# A nanobody against a staphylococcal PTS EIIA domain

The surface this nanobody covers combines an exposed loop, a neighbouring strand and a helical face of a PTS EIIA type-2 domain-containing protein from Staphylococcus. Every structure and binding effect described here is computed, and nothing has been measured.

Target sequence: MKKIINDYATNKLTLAEVTEELVELLESNGVLKENNTFIKDVHSRSEQGDLEIYPAVYLPHLKQSYINTSQIIVITRSTDIAIQHKQHFELIIFVVVAMDVSEEAQTYIRNFIKSLADEAYIQKLITKGAM

Starting nanobody: QVQLQESGGGLVQAGGSLRLSCAASGNISGIVITGWYRQAPGKERELVAGISSGGSTKYADSVKGRFTISRDNAKNTVYLQMNSLKPEDTAVYYCAVLYLGDDDDVLLPQYWGQGTQVTVSS

Computed backbone of the complex, before any changes:
């Protein structure tokens, strides 16, 4: 049984750098097809500012034919505190959705998005990840 | 299917105050987060404050302590109270909502107002 929501630890400082790092993982574990446009698609949305749902809190969310498996990926920090205060974000959450997403996964993802209206949950994600 | 109307912009001297309003109409039950963005000439648009449907707020560091976002549910209106204004606050201010409808789509459209100009003179 695969979990829809997972944590990913990073020491990168920007959404762009995290996206570049993440695409390699997602290709290697079969979540994304090879020869995809993931980096371009995240970049083009971020230029519009519409991925930032609160100041410094980003929700890059994509539904694309190159996505094999729907997932929520909560970006957590590596243990190096000094790197953390240079980051250009407080929280990044990627939501990648397959074109054939199951009704169960769709419901889970929609409920997760609704939970982002709760500041206590946002703070929990910032400090502890999804767990 | 949400329409947003901003108002309250204008010309003000540095140190002054303005209150922006963002009135929402249409199918407002799907609004998850309302944000105030600003864009100065030649600059990228930035999100300065957000408020969730549950009342949670967050602010950009550049406006903390000076700007307050709030909501009046009876009027379906989100406000941005801007105090201690500085010339660098000069921009077109937009409200936008992150929307989750009743359909099966997990992509969240944003709906935007047309913007209101705030000009802070020195």
């Amino acid at each position: 049984m695969k979990k829809i929501i997972n944590d990913y630890a990073t020491n990168k400082l920007t959404l762009a750098e995290v996206t570049e790092e993440l695409v390699e993982l997602l290709e290697s574990n079969g979540v994304l097809k090879e020869n995809n446009t993931f980096i371009k698609d995240v970049h083009s949305r971020s230029e519009q500012g519409d991925l930032e749902i609160y100041p410094a809190v980003y929700l890059p969310h994509l539904k694309q034919s190159y996505i094999n498996t729907s997932q929520i990926i909560v970006i957590t920090r590596s243990t190096d505190i000094a790197i953390q205060h240079k980051q250009h974000f407080e929280l990044i959450i990627f939501v990648v959705v397959a074109m054939d997403v199951s009704e169960e996964a769709q419901t889970y993802i929609r409920n997760f998005i609704k939970s982002l209206a709760d500041e206590a949950y946002i703070q929990k994600l910032i400090t502890k990840g999804a767990m | 299917q949400v329409q947003l109307q901003e108002s309250g912009g204008g010309l003000v001297q540095a140190g002054g105050s303005l209150r922006l309003s963002c009135a929402a109409s249409g199918n407002i039950s799907g609004i998850v987060i309302t944000g105030w963005y600003r864009q100065a000439p030649g600059k990228e648009r930035e999100l300065v404050a957000g408020i969730s449907s549950g009342g949670s707020t967050k602010y950009a560091d550049s406006v903390k302590g000076r700007f307050t976002i709030s909501r009046d549910n009876a009027k379906n209106t989100v406000y941005l109270q801007m105090n201690s204004l500085k010339p660098e606050d000069t921009a077109v201010y937009y409200c936008a909502v992150l929307y989750l409808g009743d359909d099966d789509d997990v992509l969240l459209p944003q709906y935007w107002g047309q913007g209101t100009q705030v000009t802070v003179s020195s």

Residues are numbered sequentially along each chain, not by an antibody scheme. The target loop from D50 to V57 meets the binder's CDR1, CDR2 and framework. CDR2 also reaches target E90 and A117 to E119, while CDR3 lies across the strand at target H61 and the helix from Q106 to K114. All edits are to the binder, and each trial is built on the working design, the best one so far.

## The CDR2 flank and the CDR3 loop

Trial 1 is K58->I + Q110->H. In CDR2, K58 lies against target Y54 and V57 and forms a salt bridge with target E90. In CDR3, Q110 rests on target D50. The mutant should bind less avidly than the working design, so it is set aside. I58 touches target Y54, P55 and E119 but loses the bridge, and binder S56 loses its hydrogen bond to the target E119 backbone. H110 adds a hydrogen bond to the target D50 backbone, which apparently does not make up for these losses.

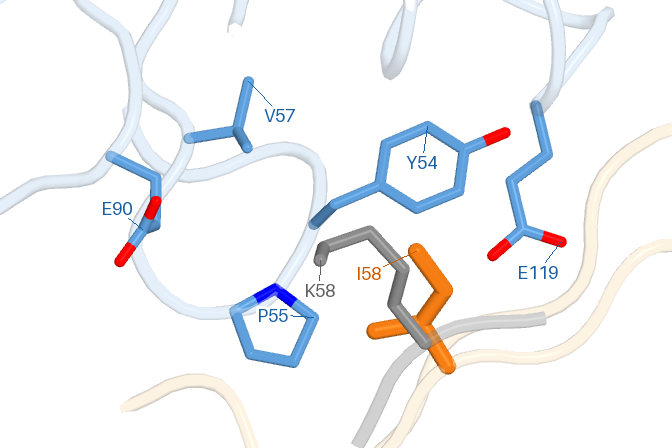
K58->I near target Y54, P55, V57, E90 and E119, with the old side chain gray, the new one orange and the target's residues blue. Dashes in these pictures mark polar contacts in a single prediction; only those that persist from model to model count as bonds in the text.

Trial 2, K58->I + D104->K, replaces the same bridging lysine along with D104, a CDR3 residue whose backbone hydrogen-bonds to target Q106. As a result, predicted affinity decreases, and the pair is dropped. K104 keeps that bond and gains a salt bridge with target E103, but the bridge to target E90 and the binder S56 bond disappear again. The shared K58->I is the likely cause, though neither trial isolates it.

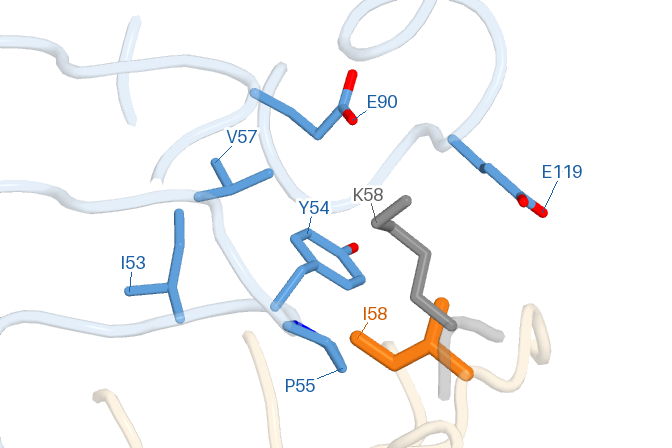
K58->I among target I53, Y54, P55, V57, E90 and E119.

Trial 3 is D102->S + V106->I, both in CDR3. D102 only grazes target R110, while V106 nestles among target V97, Q106, I109 and R110. Variant versus working design: they are predicted to bind about the same, and the working design stays. The S102 backbone hydrogen-bonds to target R110, and I106 extends the valine's contacts to target V101. This spot seems to accept a slightly larger hydrophobic side chain without rewarding it.

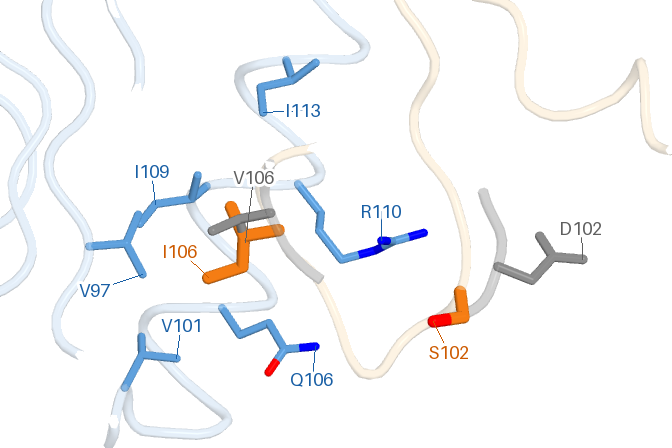
V106->I and D102->S beside target V97, V101, Q106, I109 and R110.

## The helical face and the loop around target Y54

Trial 4 is V32->G + L100->I. V32, in CDR1, brushes target I113 and A117, and L100, in CDR3, lies on target R110, I113 and K114. Taken together, the edits appear to disfavor binding strongly in the prediction, and neither is kept. The variant cannot be placed reliably on the target, so its contacts are unknown. Isoleucine branches closer to the backbone than leucine and may fit the helix poorly, or glycine may loosen CDR1.

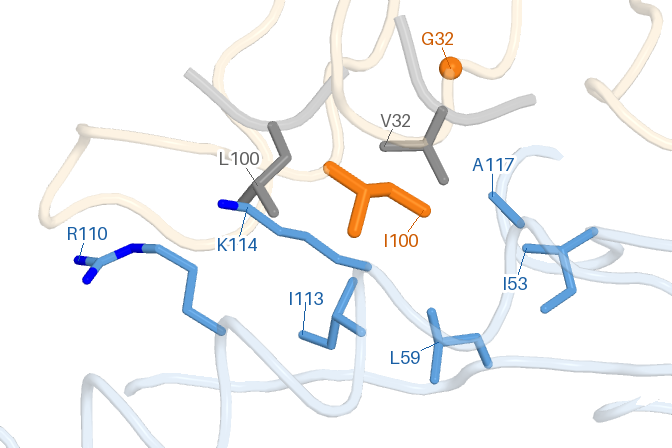
L100->I and V32->G with target R110, I113, K114 and A117.

Trial 5 is I51->V + S52->D, in CDR2. I51 has only marginal contact with target Y54. S52 sits between target Y54 and A117 and hydrogen-bonds to the backbone of the latter. This mutant should bind far less avidly than the working design and is discarded. V51 remains marginal, while D52 hydrogen-bonds to target Y54 and the E119 backbone instead, and binder S56 loses its own bond there. A carboxylate is probably costly to enclose so near target D118 and E119.

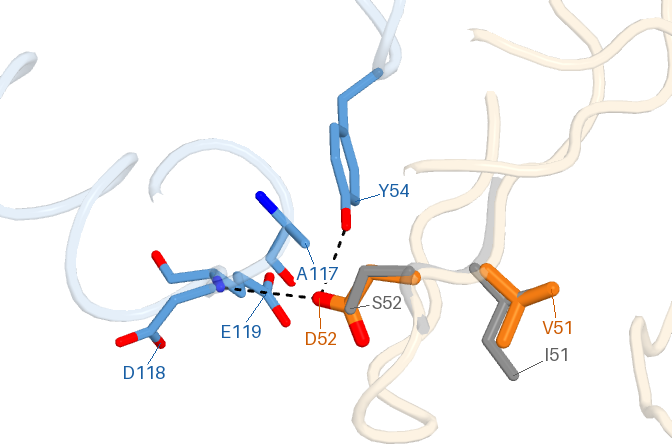
S52->D and I51->V next to target Y54, A117, D118 and E119.

Trial 6 is L98->D + D103->P, in CDR3. L98 rests on target I53, and the D103 backbone hydrogen-bonds to target R110. With these edits, predicted affinity falls steeply, and the working design is unchanged. No dependable binding geometry emerges. Aspartate would put a charge against a hydrophobic side chain, and proline restricts the loop's shape, so either could be responsible.

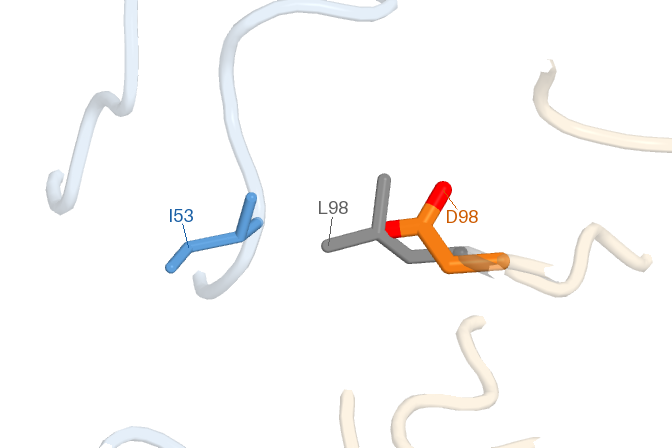
L98->D near target I53, with the variant laid onto the earlier design's pose.

Trial 7 is G50->E + S56->R, in CDR2. G50 just skims target Y54 and P55, while S56 touches target E119 and hydrogen-bonds to its backbone. Against the working design, the variant is predicted to bind much more weakly and is rejected. The model again finds no trustworthy placement. Both edits put long, charged side chains where small residues sit, so crowding is a plausible explanation.

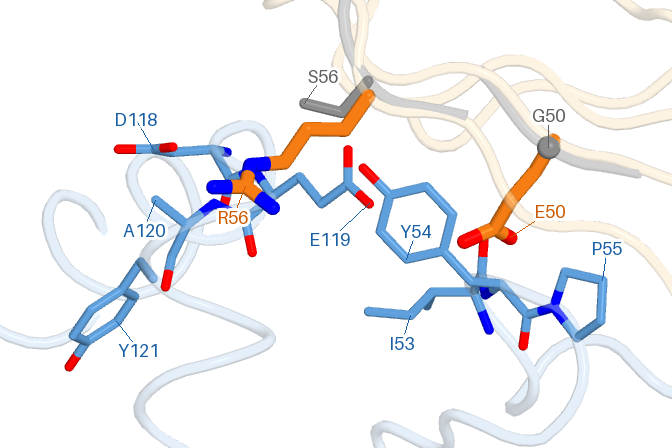
S56->R and G50->E near target Y54, P55, D118 and E119, with the variant laid onto the earlier design's pose.

Trial 8 is I33->N + Y59->K. I33, in CDR1, leans on target I53 and Y54, whereas Y59, in CDR2, hardly reaches target P55. The pair appears to weigh heavily against predicted binding and is not carried forward. The binder shifts, leaving N33 in faint contact with target D50 and E52 and K59 with no lasting partner. Binder Y37 and L47 also lose their hold on target E52. Removing a hydrophobic anchor at position 33 could explain the slip.

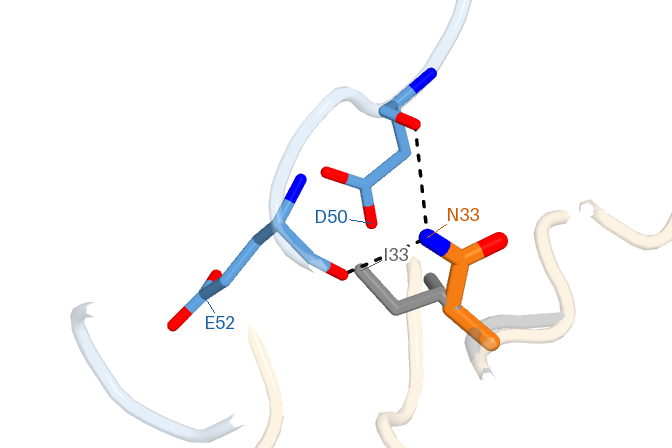
I33->N near target D50 and E52, with the old binder laid onto the new pose.

## CDR2 and its CDR1 and CDR3 neighbours

Trial 9 is G54->L + K58->R. Binder G54 makes only glancing contact with target A117, and K58 touches target Y54 and V57 while bridging to E90. The mutant should bind more avidly than the working design, and it takes over that role. L54 covers target A117 and D118. R58 stays on target Y54 and forms salt bridges with both E90 and E119, and binder S56 adds a hydrogen bond to the target A117 backbone. Arginine's broad charged group plausibly suits two carboxylates, while leucine buries more surface, but their shares of the gain cannot be separated.

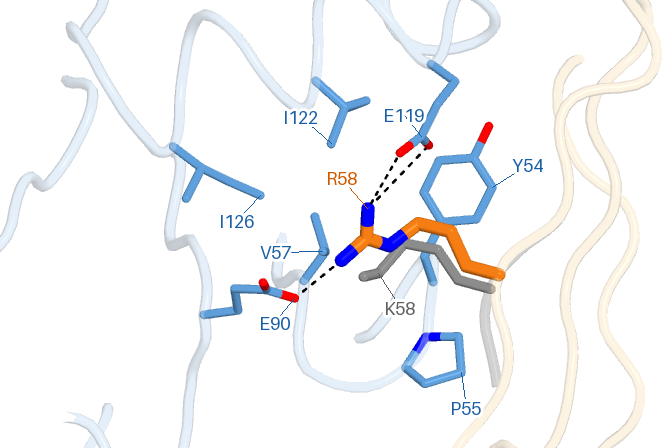
K58->R with target Y54, P55, V57, E90 and E119.

Trial 10, I33->L + G50->E, alters the isoleucine on target I53 and Y54 and the glycine that skims target Y54 and P55. As a result, computed affinity drops sharply, and both edits are left behind. L33 keeps the same partners, and E50 presses on target Y54, but binder S56 loses its bonds to the target A117 and E119 backbone. A side chain at position 50 may wedge CDR2 away from the target, which would also fit trial 7.

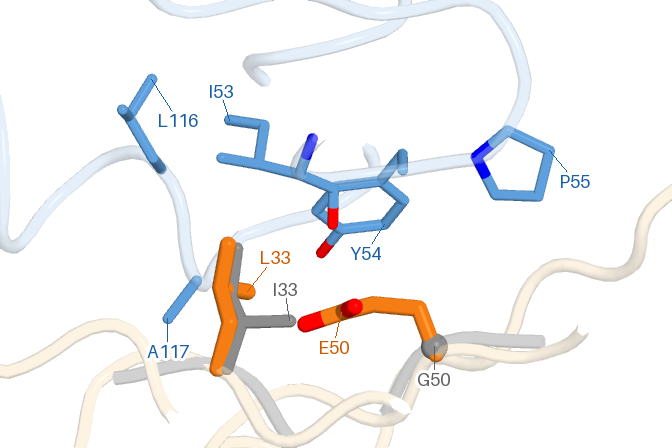
I33->L and G50->E against target I53, Y54, P55 and A117.

Trial 11 is V32->K + G101->D. V32 lightly touches target I113 and A117, and the backbone of G101, in CDR3, hydrogen-bonds to target R110. Compared with the working design, the variant is expected to bind far more weakly, so it is dropped. K32 ends up loosely beside target K114, a like charge, and A117. D101 gives up the backbone bond and forms no salt bridge with target R110, and binder S56 loses its bond to target A117. Glycine may permit a loop shape that aspartate cannot easily adopt.

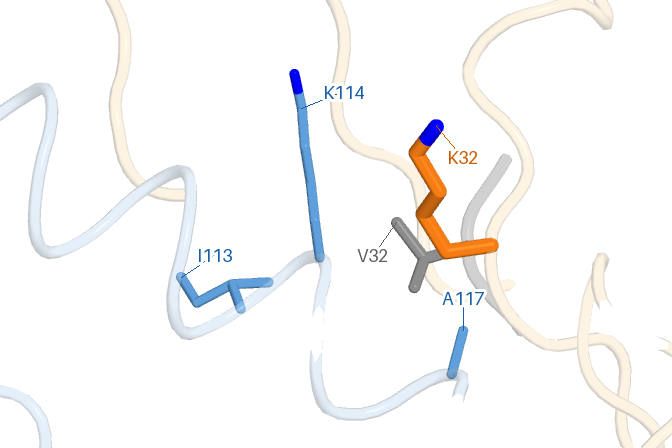
V32->K beside target I113, K114 and A117.

Trial 12 is G50->L + L98->F, at the glycine near target Y54 and P55 and the leucine on target I53. Together these appear strongly unfavorable for modelled binding, and neither is adopted. F98 still meets target I53, and L50 contacts target Y54, but binder S56 loses the same bonds as in trial 10. Charged and hydrophobic replacements at position 50 now show the same disruption, which suggests a lack of room, although each comes with another edit.

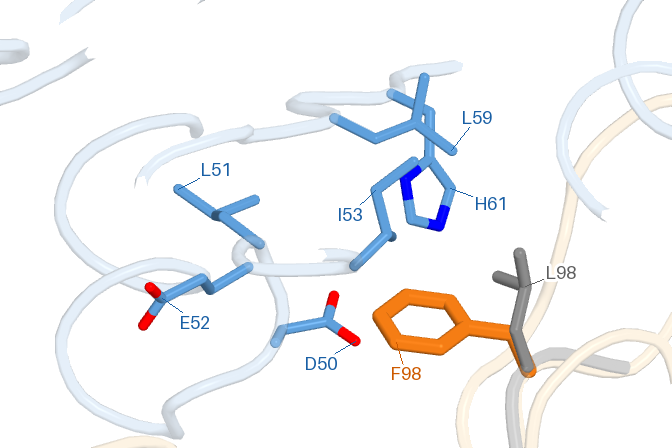
L98->F among target D50, E52, I53, L59 and H61.

## The strand at target H61 and the flanking loops

Trial 13 is L108->I + P109->S, in CDR3. The L108 backbone hydrogen-bonds to target H61, and P109 has no consistent partner. This mutant should bind more avidly, and it becomes the working design. I108 settles against target H61, V95 and I113, though the backbone bond is no longer seen. Binder L107 moves from target H61 to I109, and binder V32 closes onto target I113. S109 has no steady contact, so any contribution is probably through loop shape. Better hydrophobic packing may explain the gain, despite binder E44 approaching the like-charged target E47.

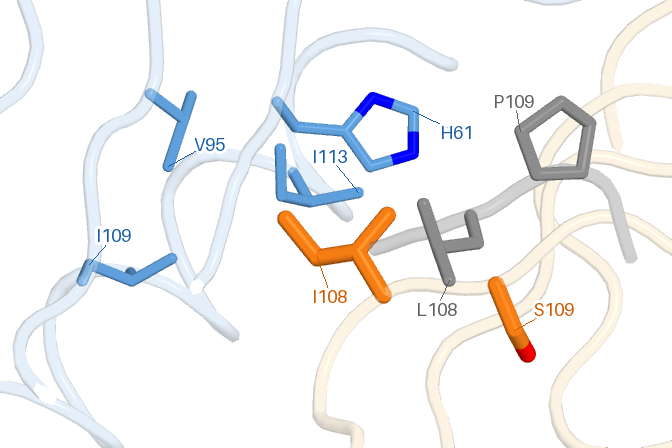
L108->I and P109->S near target H61, V95, I109 and I113, with the old binder laid onto the new pose.

Trial 14 is S56->R + Y59->R. S56 hydrogen-bonds to the backbone of target A117 and E119, and Y59 grazes target P55. With this pair, predicted affinity decreases, and the working design stands. R56 touches target E119 but loses both bonds and gains no salt bridge, while R59 remains peripheral. A small hydroxyl seems to suit this backbone better than a long cation does, even beside an acidic side chain.

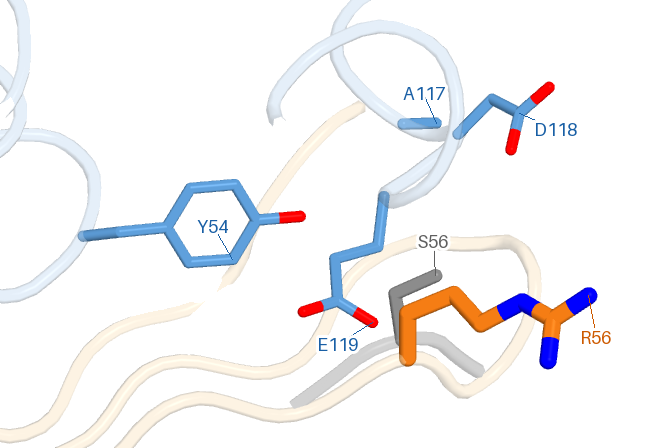
S56->R near target Y54, A117, D118 and E119.

Trial 15 is S52->K + R58->L. S52 hydrogen-bonds to the target A117 backbone, and R58 bridges to target E90 and E119. Set against the working design, the variant is predicted to bind much more weakly and is not kept. K52 hydrogen-bonds to target Y54 and takes over the bridge to E119, but L58, lying on target Y54 and P55, leaves E90 unpaired. Binder V32 and I33 also lose their hydrophobic contacts. With trial 5, this suggests that position 52 accommodates neither charge well, perhaps for lack of space.

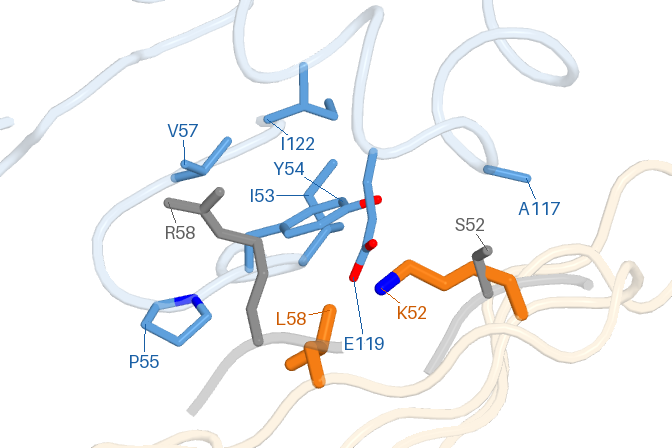
R58->L and S52->K with target Y54, P55, A117 and E119.

Trial 16 is I33->K + I108->N. I33 sits on target I53 and Y54, and I108 on target H61, V95 and I113. In combination, the edits appear to disfavor predicted binding severely, and they are discarded. The binder adopts a different pose, in which K33 forms a salt bridge with target D50 and hydrogen-bonds to the E52 backbone, while N108 finds no stable partner. These polar contacts probably cannot replace the hydrophobic anchors.

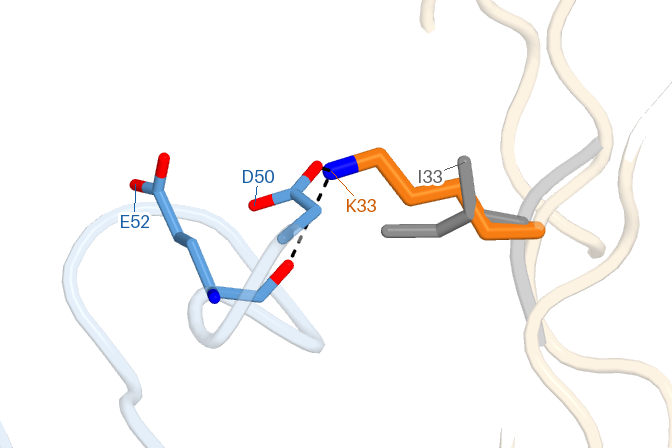
I33->K near target D50 and E52, with the old binder laid onto the new pose.

## What the target wants from a binder

The best design comes from trial 13 and carries G54->L + K58->R + L108->I + P109->S. It is predicted to bind far better than the starting nanobody, with a confidently modelled interface.

Final nanobody: QVQLQESGGGLVQAGGSLRLSCAASGNISGIVITGWYRQAPGKERELVAGISSLGSTRYADSVKGRFTISRDNAKNTVYLQMNSLKPEDTAVYYCAVLYLGDDDDVLISQYWGQGTQVTVSS

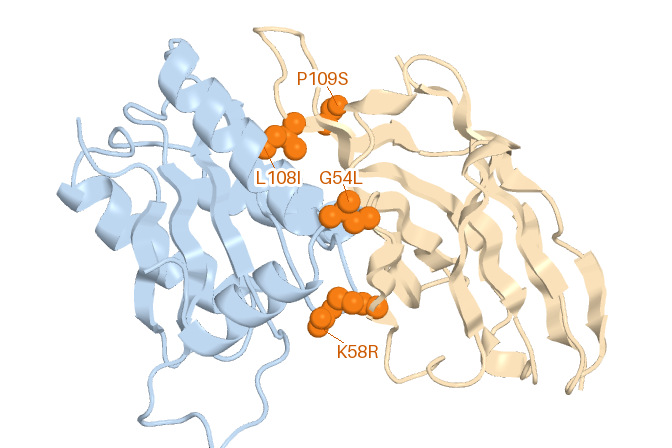
The whole final complex, with the target pale blue, the binder pale orange and the side chains that differ from the start as orange spheres.

The predictions favor hydrophobic side chains on two patches. Binder I33, L47 and L98 cover the loop around target I53, while binder V32, L100, L107 and I108 cover the helix around target I109 and I113 and the adjoining strands. Binder G101 holds target R110 through its backbone, beside a salt bridge from binder D102.

In CDR2, the predictions favor glycine at 50, serines at 52 and 56 to bond with the target backbone, leucine at 54 over target A117 and D118, and arginine at 58 to pair with target E90 and E119. Because all edits come in pairs, these individual preferences are inferences.

The predictions argue against polar replacements at binder positions 33, 98 and 108, added bulk at 50, 52 and 56, and loss of the positive charge at 58. A new salt bridge alone is a poor guide, since several variants gain one while losing established contacts and are predicted to bind more weakly.